# Editing a minibinder against a BLUF domain-containing protein

The target is a BLUF domain-containing protein from Brevundimonas.

Target sequence: MIRIAYRSKATRPELAVAALADIIAVSDQLNRRDGLSGGLLVSRGRFFQVLEGEAVDVDRALSRIGKDPRHKDVDVVFRSAVTRRLFRDWAVVAAQVTPDVAPEIDAAIDACDHAPVMAVERLRLLIERQRC

Starting binder: NPSEHPMALFFPDAILREILRFFRDVLRRNGGFSANQQHFRRLVLRHARPPPDVRRGLEELERAA

Predicted complex (target, then binder):
Amino acid sequence: MIRIAYRSKATRPELAVAALADIIAVSDQLNRRDGLSGGLLVSRGRFFQVLEGEAVDVDRALSRIGKDPRHKDVDVVFRSAVTRRLFRDWAVVAAQVTPDVAPEIDAAIDACDHAPVMAVERLRLLIERQRC
Amino acid sequence: NPSEHPMALFFPDAILREILRFFRDVLRRNGGFSANQQHFRRLVLRHARPPPDVRRGLEELERAA
Repeated sequence: MIRIAYRSKATRPELAVAALADIIAVSDQLNRRDGLSGGLLVSRGRFFQVLEGEAVDVDRALSRIGKDPRHKDVDVVFRSAVTRRLFRDWAVVAAQVTPDVAPEIDAAIDACDHAPVMAVERLRLLIERQRC
Repeated sequence: NPSEHPMALFFPDAILREILRFFRDVLRRNGGFSANQQHFRRLVLRHARPPPDVRRGLEELERAA
């Protein structure tokens, strides 16, 4: 099984609710079908996503993601063979952030330049903190 | 059971009010919702912790659709 992370830029600075609704609904359905877990973060026109699962299923999801015109500059910052899921059974987590959380999110996305494993852990901790 | 995944959605209240307005506009314009729209509405109700006014508005739309 593998874990990947990517970051990308929305092709429009503001994401319309119709597009967000479709992205989340389709991602939930496909990730459940293919046994994928992970998280999706949306912050100030940037996407950061982690996906975990069987290599064939993750790579199929990446191919679909790479063809989606709602974002650009897709940069796969992490790919590793793993034996355990970091994001348990979560099909999708999506967050539109507030200004008070945005610096922490931006720091996590930027950490991908030098410490992509740390960026993944920051996303996981943010998700767990928001559930409590 | 792989069909019952935990999920978390984190939206500011202002975004949740925009989501409610979106669903009201879709119902008014189209008389109903697509499967993806209904799925997203249910995910918001279940996972996004909407404030009481937004929760009530989204629930009322279930009966209308």

All structures and binding outcomes here are computed, and none has been measured.

## Candidate 1: M7F, A8V, F11I, N36D

Through M7F, A8V, F11I and N36D, the binder's predicted affinity falls sharply. In the starting design, Met7 lies against the target's Asp28 and Val92, Ala8 against Arg131, and Phe11 against Leu20. The binder's Asn36 hydrogen-bonds to the target's Asp22, so an aspartate here could set like charges against each other. The candidate has no reliable pose in which to check this.

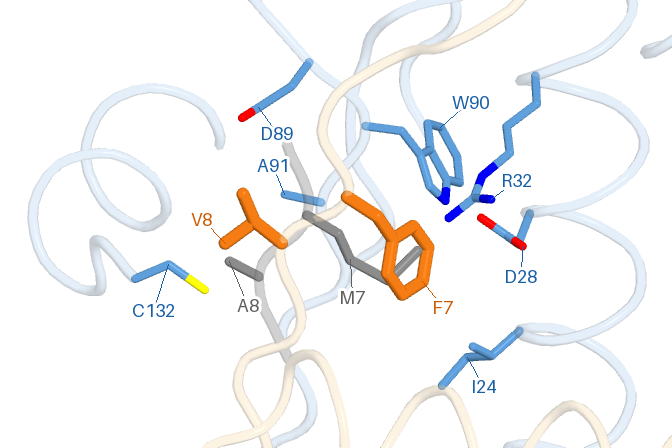
M7F and A8V near the target's Asp28, Trp90 and Ala91, with old side chains gray, new ones orange and target residues blue. These views use one predicted model apiece and draw its polar contacts as dashes; the discussion ignores those that don't recur across predictions.

## Candidate 2: F10W, F22L

When you put F10W and F22L into the binder, predicted affinity falls. The binder's Phe10 sits in a strand whose backbone bonds to the target's Ala94 and Gln96. Trp10 pairs with Val92 and Ala94 instead, reaches Val101 and hydrogen-bonds to Gln130. On the binder's first helix, Leu22 keeps the target's Ala18 but loses Val17, which Phe22 covered. That lost nonpolar contact may contribute, though neither edit is tested alone.

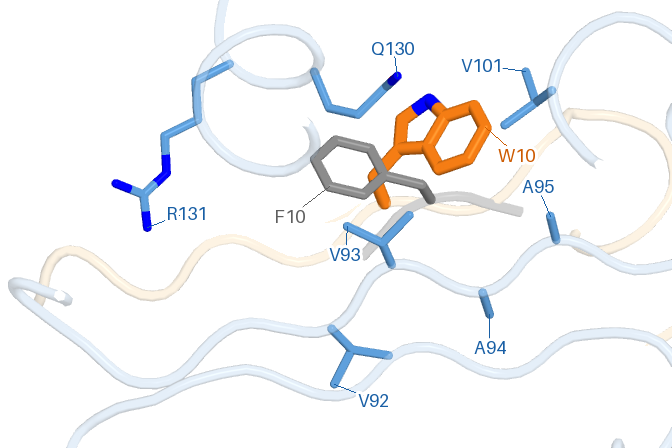
F10W beside the target's Val93, Ala94, Val101 and Gln130.

## Candidate 3: M7F, F11M

Following M7F and F11M, predicted binding is reduced. The model cannot place this candidate with confidence. A rigid ring at binder position 7 may fit poorly by the target's Asp28 and Val92, or flexible Met11 may cover the target's Leu20 less well than phenylalanine.

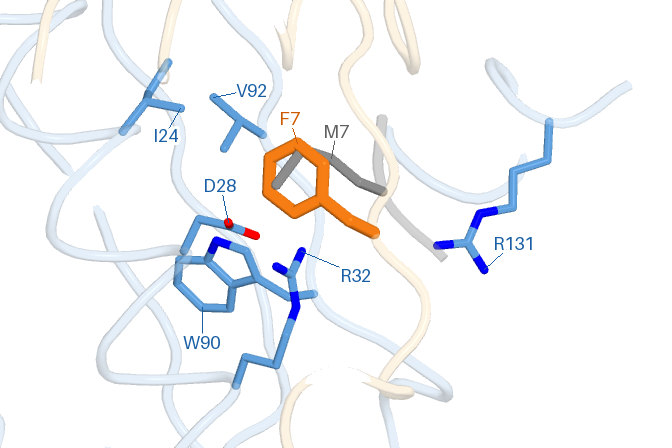
M7F near the target's Ile24, Asp28 and Val92.

## Candidate 4: M7W, L43I

M7W and L43I seem to hurt predicted binding badly. The binder's Met7 and Leu43 both rest on the target's Asp28. Tryptophan adds bulk to the loop, and isoleucine branches close to the helix backbone. Either could disturb the fit, but no dependable pose emerges.

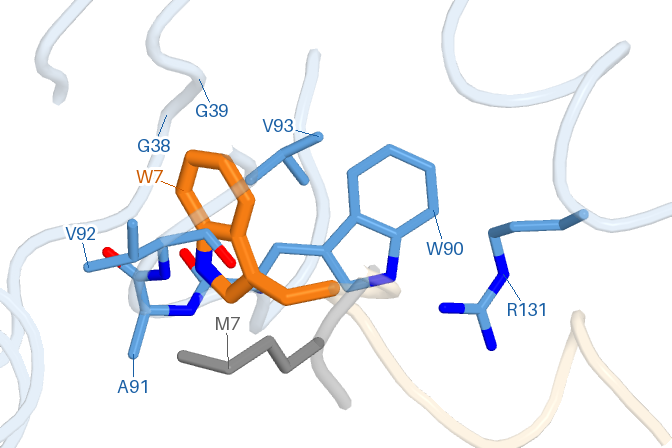
M7W laid onto the running best's pose, near the target's Trp90, Ala91 and Val92.

## Candidate 5: H39Q, L43K

Against the target, the H39Q and L43K form is predicted to perform far worse than the running best. The binder's His39 hydrogen-bonds to the target's Asp28 and leans on Ala25 and Gln29. Glutamine could in principle keep such a bond, and the binder's Lys43 could pair with the same aspartate. Yet the pose is uncertain, so matching polar groups on paper appears insufficient.

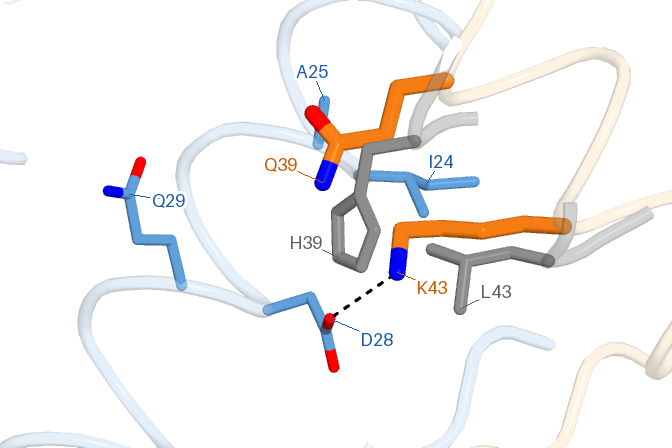
L43K and H39Q by the target's Ala25, Asp28 and Gln29.

## Candidate 6: M7E, N36D

The binder is altered by M7E and N36D, and its predicted grip loosens greatly. Both edits replace neutral residues with acids, at positions facing the target's Asp28 and Asp22 respectively. Repulsion is plausible, although no trustworthy pose confirms it.

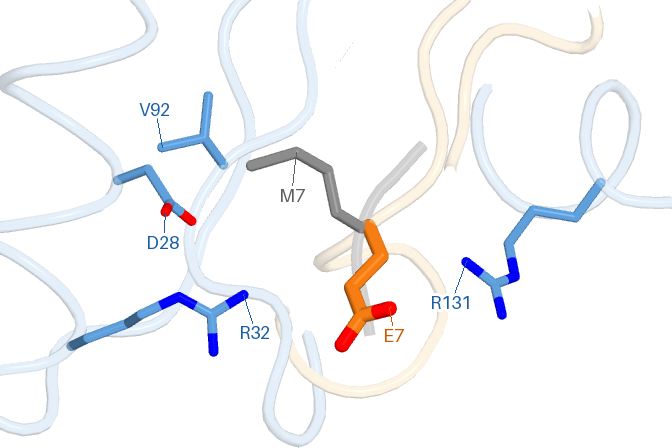
M7E laid onto the running best's pose, near the target's Asp28, Arg32 and Val92.

## Candidate 7: E4N, F11W, F22K, F40K

With E4N, F11W, F22K and F40K, predicted affinity drops steeply. The binder's Glu4 has no lasting target contact, but its three phenylalanines cover a nonpolar stretch: Phe11 on the target's Leu20, Phe22 on Val17 and Ala18, and Phe40 on Ala21 and Ile24. Charged lysines probably suit this surface poorly. The candidate's placement is unresolved.

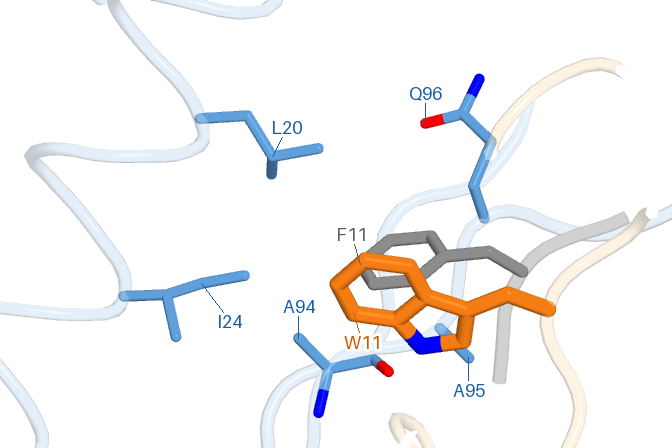
F11W laid onto the running best's pose, near the target's Leu20, Ile24 and Ala94.

## Candidate 8: H5W, E18L

When you put H5W and E18L into the binder, predicted affinity holds about level. The binder's His5 touches the target's Arg32 and Ala91, with a backbone hydrogen bond to Arg32. Trp5 lies against Arg88 and Asp89 instead, apparently an even trade. Binder residue 18 only grazes the target's Val17, before and after. These edits are not kept.

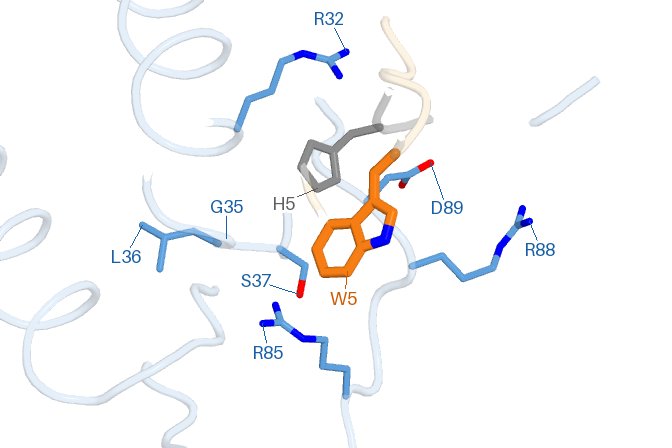
H5W among the target's Arg32, Arg88 and Asp89.

## Candidate 9: I15L, H47N

Following I15L and H47N, predicted binding is greatly enhanced. The binder's Ile15 lies against the target's polar Gln96, whereas Leu15 meets Leu20, a better match for a hydrocarbon side chain. Binder residue 47 has no steady target contact in either form.

The interface also shifts elsewhere. The binder's Pro2 settles on the target's Gly35, Leu36 and Ser37, while binder residues His5, Pro6 and Phe11 leave the target's Arg32, Asp89 and Leu20 respectively. The leucine pairing is an appealing explanation, but it is not isolated. Both edits pass into the running best.

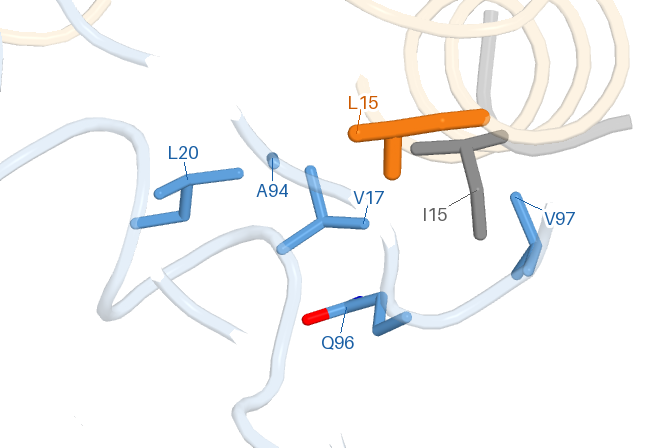
I15L near the target's Val17, Leu20 and Gln96.

## Candidate 10: A14N, F40L

A14N and F40L appear to do heavy damage to predicted binding. The binder's Ala14 rests on the target's Val97, while polar Asn14 only brushes Val97 and Thr98. Leu40 still reaches the target's Ala21 and Ile24, though with less surface than phenylalanine. The binder's Leu15 also loses the target's Leu20, and its Pro2 loses Leu36 and Arg85. These losses may outweigh new contacts with the target's Ser27 and Asp28.

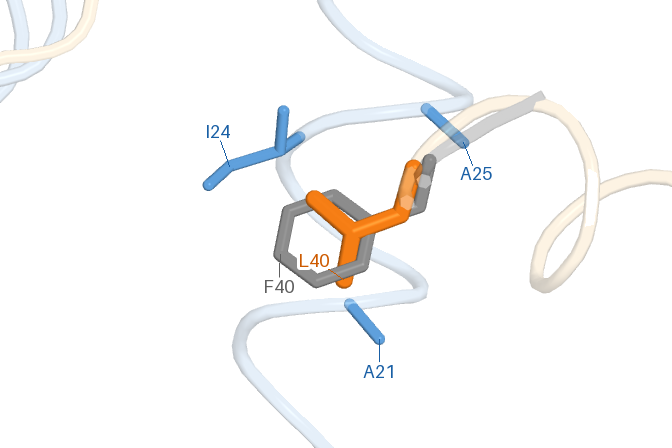
F40L facing the target's Ala21, Ile24 and Ala25.

## Candidate 11: A8N, F11G, F22N, F40I

The A8N, F11G, F22N and F40I form is expected to bind far worse than the running best. In the running best, Ala8 pairs its backbone with the target's Trp90 and Val92, and Phe11 covers the target's Ile24 and Ala94. The edits put a polar group on the binder's strand and remove three aromatic rings from the interface. Lost packing is a likely cause, though no firm pose results.

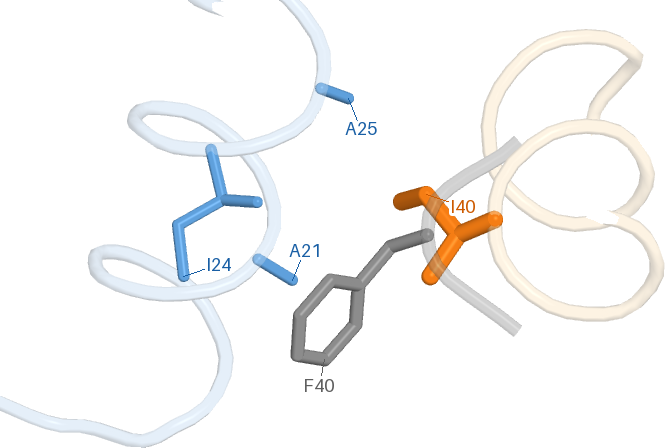
F40I laid onto the running best's pose, by the target's Ala21, Ile24 and Ala25.

## Candidate 12: H5R, M7A, F23Y, L27F

The binder is altered by H5R, M7A, F23Y and L27F, and its predicted grip tightens. Like His5, the binder's Arg5 touches the target's Asp89, and it adds a hydrogen bond to the backbone of Arg88, despite that residue's like charge. The binder's Ala7 gives up Met7's contact with the target's Ile24, keeps Asp28 and Trp90, and gains a backbone hydrogen bond to Asp28. A small side chain may let the loop sit closer.

The binder's Tyr23 just skims the target's Ala21, and Phe27 makes no steady contact. The loop edits offer the more visible explanation, but credit cannot be divided. All four are carried forward.

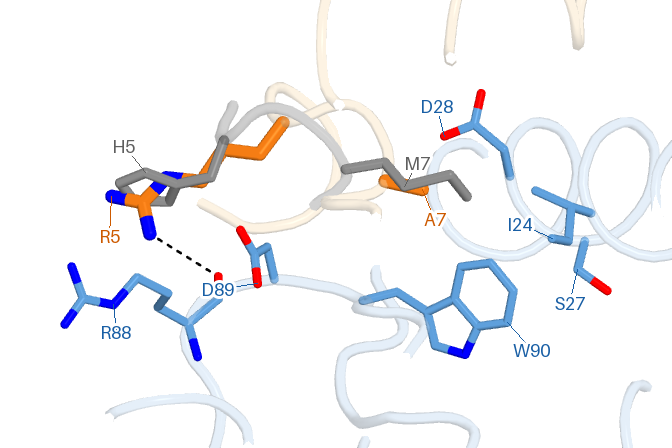
M7A and H5R beside the target's Asp28, Arg88, Asp89 and Trp90.

## Candidate 13: R5K, A8S, L9A, F40L

Through R5K, A8S, L9A and F40L, predicted affinity falls a long way. Lysine keeps the charge of the binder's Arg5 but offers fewer hydrogen-bond donors. The other edits make Ala8 polar beside the target's Ala91, shorten Leu9 against the target's Val92, and again remove the binder's Phe40 ring. Without a reliable pose, these possible costs cannot be separated.

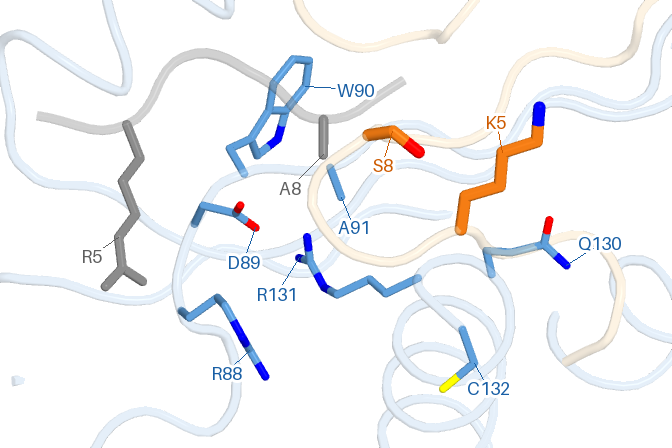
R5K and A8S laid onto the running best's pose, near the target's Arg88, Asp89 and Ala91.

## Candidate 14: L9V, F10N, A14R, F22Q

When you put L9V, F10N, A14R and F22Q into the binder, predicted affinity plunges. The binder's Phe10 pairs with the backbone of the target's Val92 and Ala94 while its ring lies on Val93, Gln130 and Arg131. Asparagine could keep the backbone bonds but hardly that packing. Shortening the binder's Leu9 and making Phe22 polar may remove more, while its Ala14 has little contact to lose. The model settles on no convincing pose.

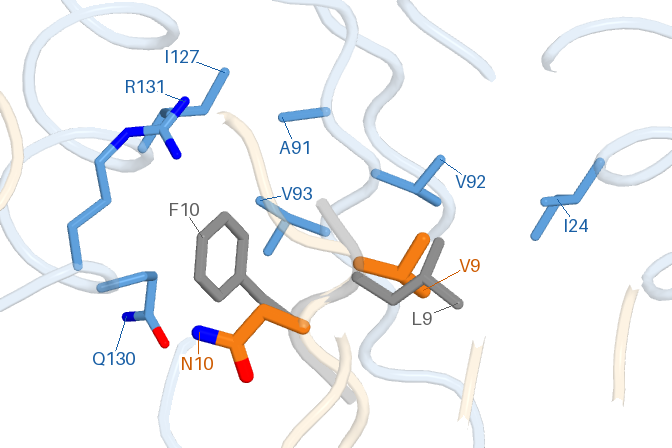
F10N and L9V laid onto the running best's pose, by the target's Val92, Val93 and Gln130.

## Candidate 15: F11I, F22A, H39Q, F40H

Following F11I, F22A, H39Q and F40H, predicted binding is much reduced. The binder's Phe11 spans the target's Ile24, Val92 and Ala94, which isoleucine may struggle to do. Ala22 has little reach, His40 brings a polar ring to a nonpolar patch, and Gln39 replaces a hydrogen-bond partner of the target's Asp28. The pose is too uncertain to show which matters.

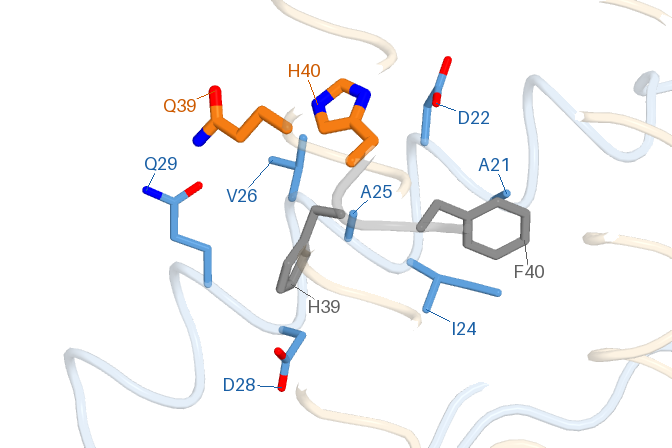
F40H and H39Q along the target's Ala21, Ile24, Ala25 and Asp28.

## Candidate 16: S3D, P6M, A7S, F11P

S3D, P6M, A7S and F11P seem very harmful to predicted binding. The binder's Ser3 is peripheral, Pro6 lies on the target's Arg32, and Ala7 sits against Asp28 and Trp90. Moving the rigid proline from binder position 6 to 11 could reshape both ends of the strand, and it removes the Phe11 ring. No credible pose is available to test this.

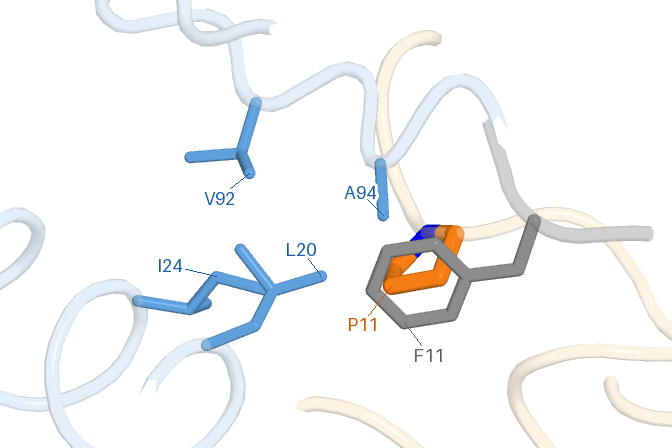
F11P near the target's Ile24, Val92 and Ala94.

## Candidate 17: R5K, A8E, A14M, L43K

The R5K, A8E, A14M and L43K form is predicted to perform far below the running best. Glutamate puts a charge where the binder's Ala8 meets the target's Ala91, and lysine puts another where Leu43 meets the target's Asp28. Burying either could be costly, but the placement is doubtful and the other two edits may contribute.

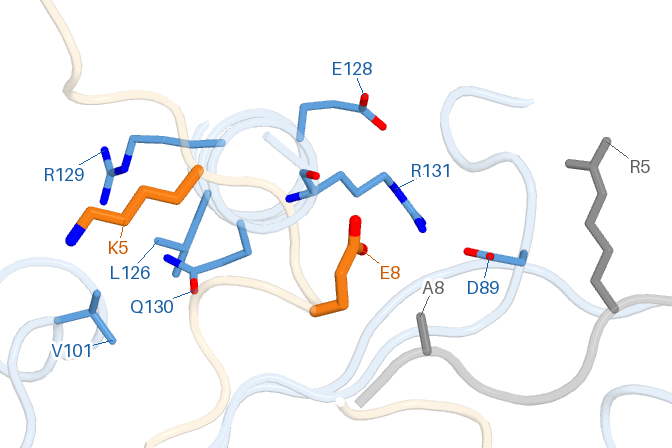
A8E and R5K laid onto the running best's pose, near the target's Asp89, Gln130 and Arg131.

## Candidate 18: P6D, A7V, A8L, E18Y

The binder is altered by P6D, A7V, A8L and E18Y, and its predicted grip weakens markedly. Much looks attractive: Asp6 forms a salt bridge with the target's Arg32 and a backbone bond with Trp90, Leu8 keeps the strand pairing, and Tyr18 rests on the target's Val17. However, the binder's Val7 lacks the backbone bond to the target's Asp28, and its Pro2 leaves the target's Ser37 and Arg85. These losses may matter, but the contacts do not fully explain so large a drop.

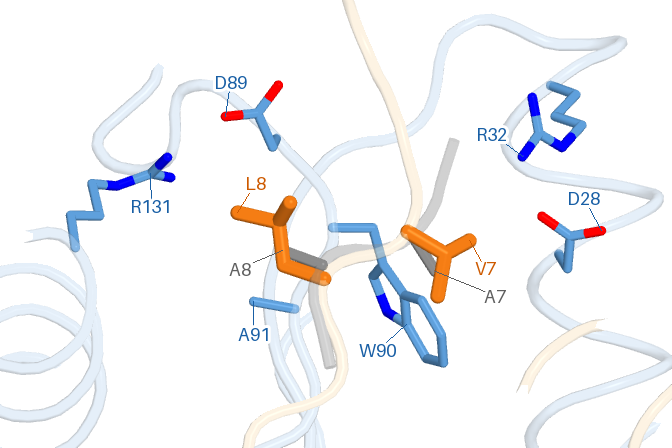
A8L and A7V beside the target's Asp28, Asp89, Trp90 and Ala91.

## Candidate 19: L9M, F40I

With L9M and F40I, predicted affinity falls heavily. Both replacements remain nonpolar, yet the pose becomes unreliable. The binder's Leu9 on the target's Val92 and its Phe40 on Ala21 and Ile24 may depend on shape as well as hydrophobicity.

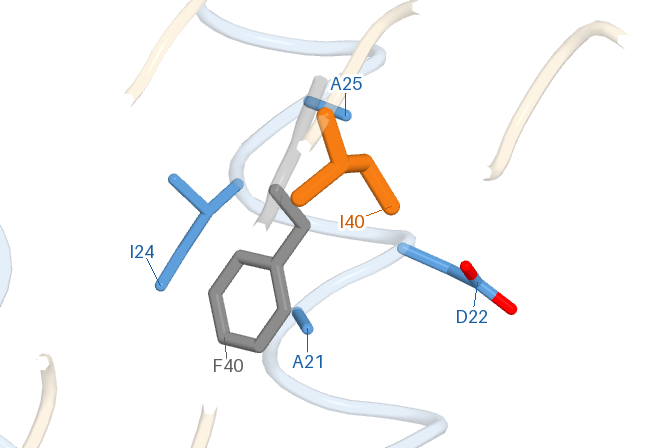
F40I by the target's Ala21, Asp22, Ile24 and Ala25.

## The resulting design

The overall best is candidate 12, which carries H5R, M7A, I15L, F23Y, L27F and H47N. It is predicted to bind far better than the starting design, with a confidently modelled interface.

Final binder: NPSERPAALFFPDALLREILRFYRDVFRRNGGFSANQQHFRRLVLRNARPPPDVRRGLEELERAA

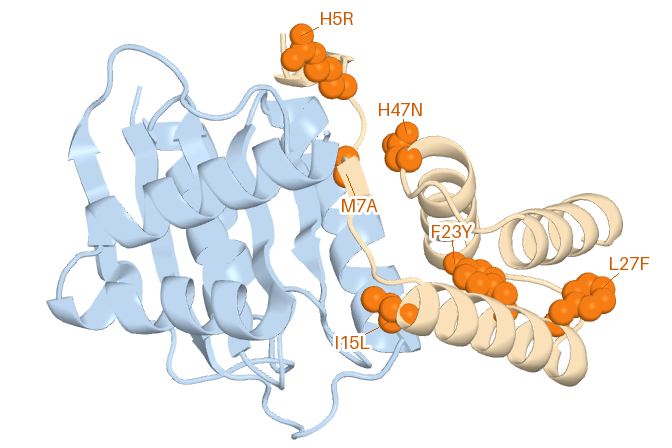
The final complex, with the target pale blue, the binder pale orange and side chains that differ from the start as orange spheres.

## What this target wants

Because the edits come in groups, each preference is an inference. The predictions favor a binder strand at positions 8 to 10 that pairs with the backbone of the target's Trp90, Val92 and Ala94, carrying a small Ala8, then Leu9 and Phe10. In the binder's preceding loop, they favor Pro2 against the target's Gly35, Ser37 and Arg85, Arg5 bonding to the Arg88 backbone, and Ala7 close to Asp28.

The target's nonpolar stretch from Val17 to Ile24 appears to want the binder's Phe11, Phe22 and Phe40, with Leu15 against the target's Leu20. Beside it, the predictions favor a neutral Asn36 bonding to the target's Asp22, and His39 and Leu43 meeting the target's Asp28.

They disfavor bulk at binder position 7, acids facing the target's Asp22 or Asp28, and larger or polar residues at binder position 8. Every candidate that replaces binder Phe10, Phe11, Phe22 or Phe40 is predicted to bind worse, even when the replacement is nonpolar.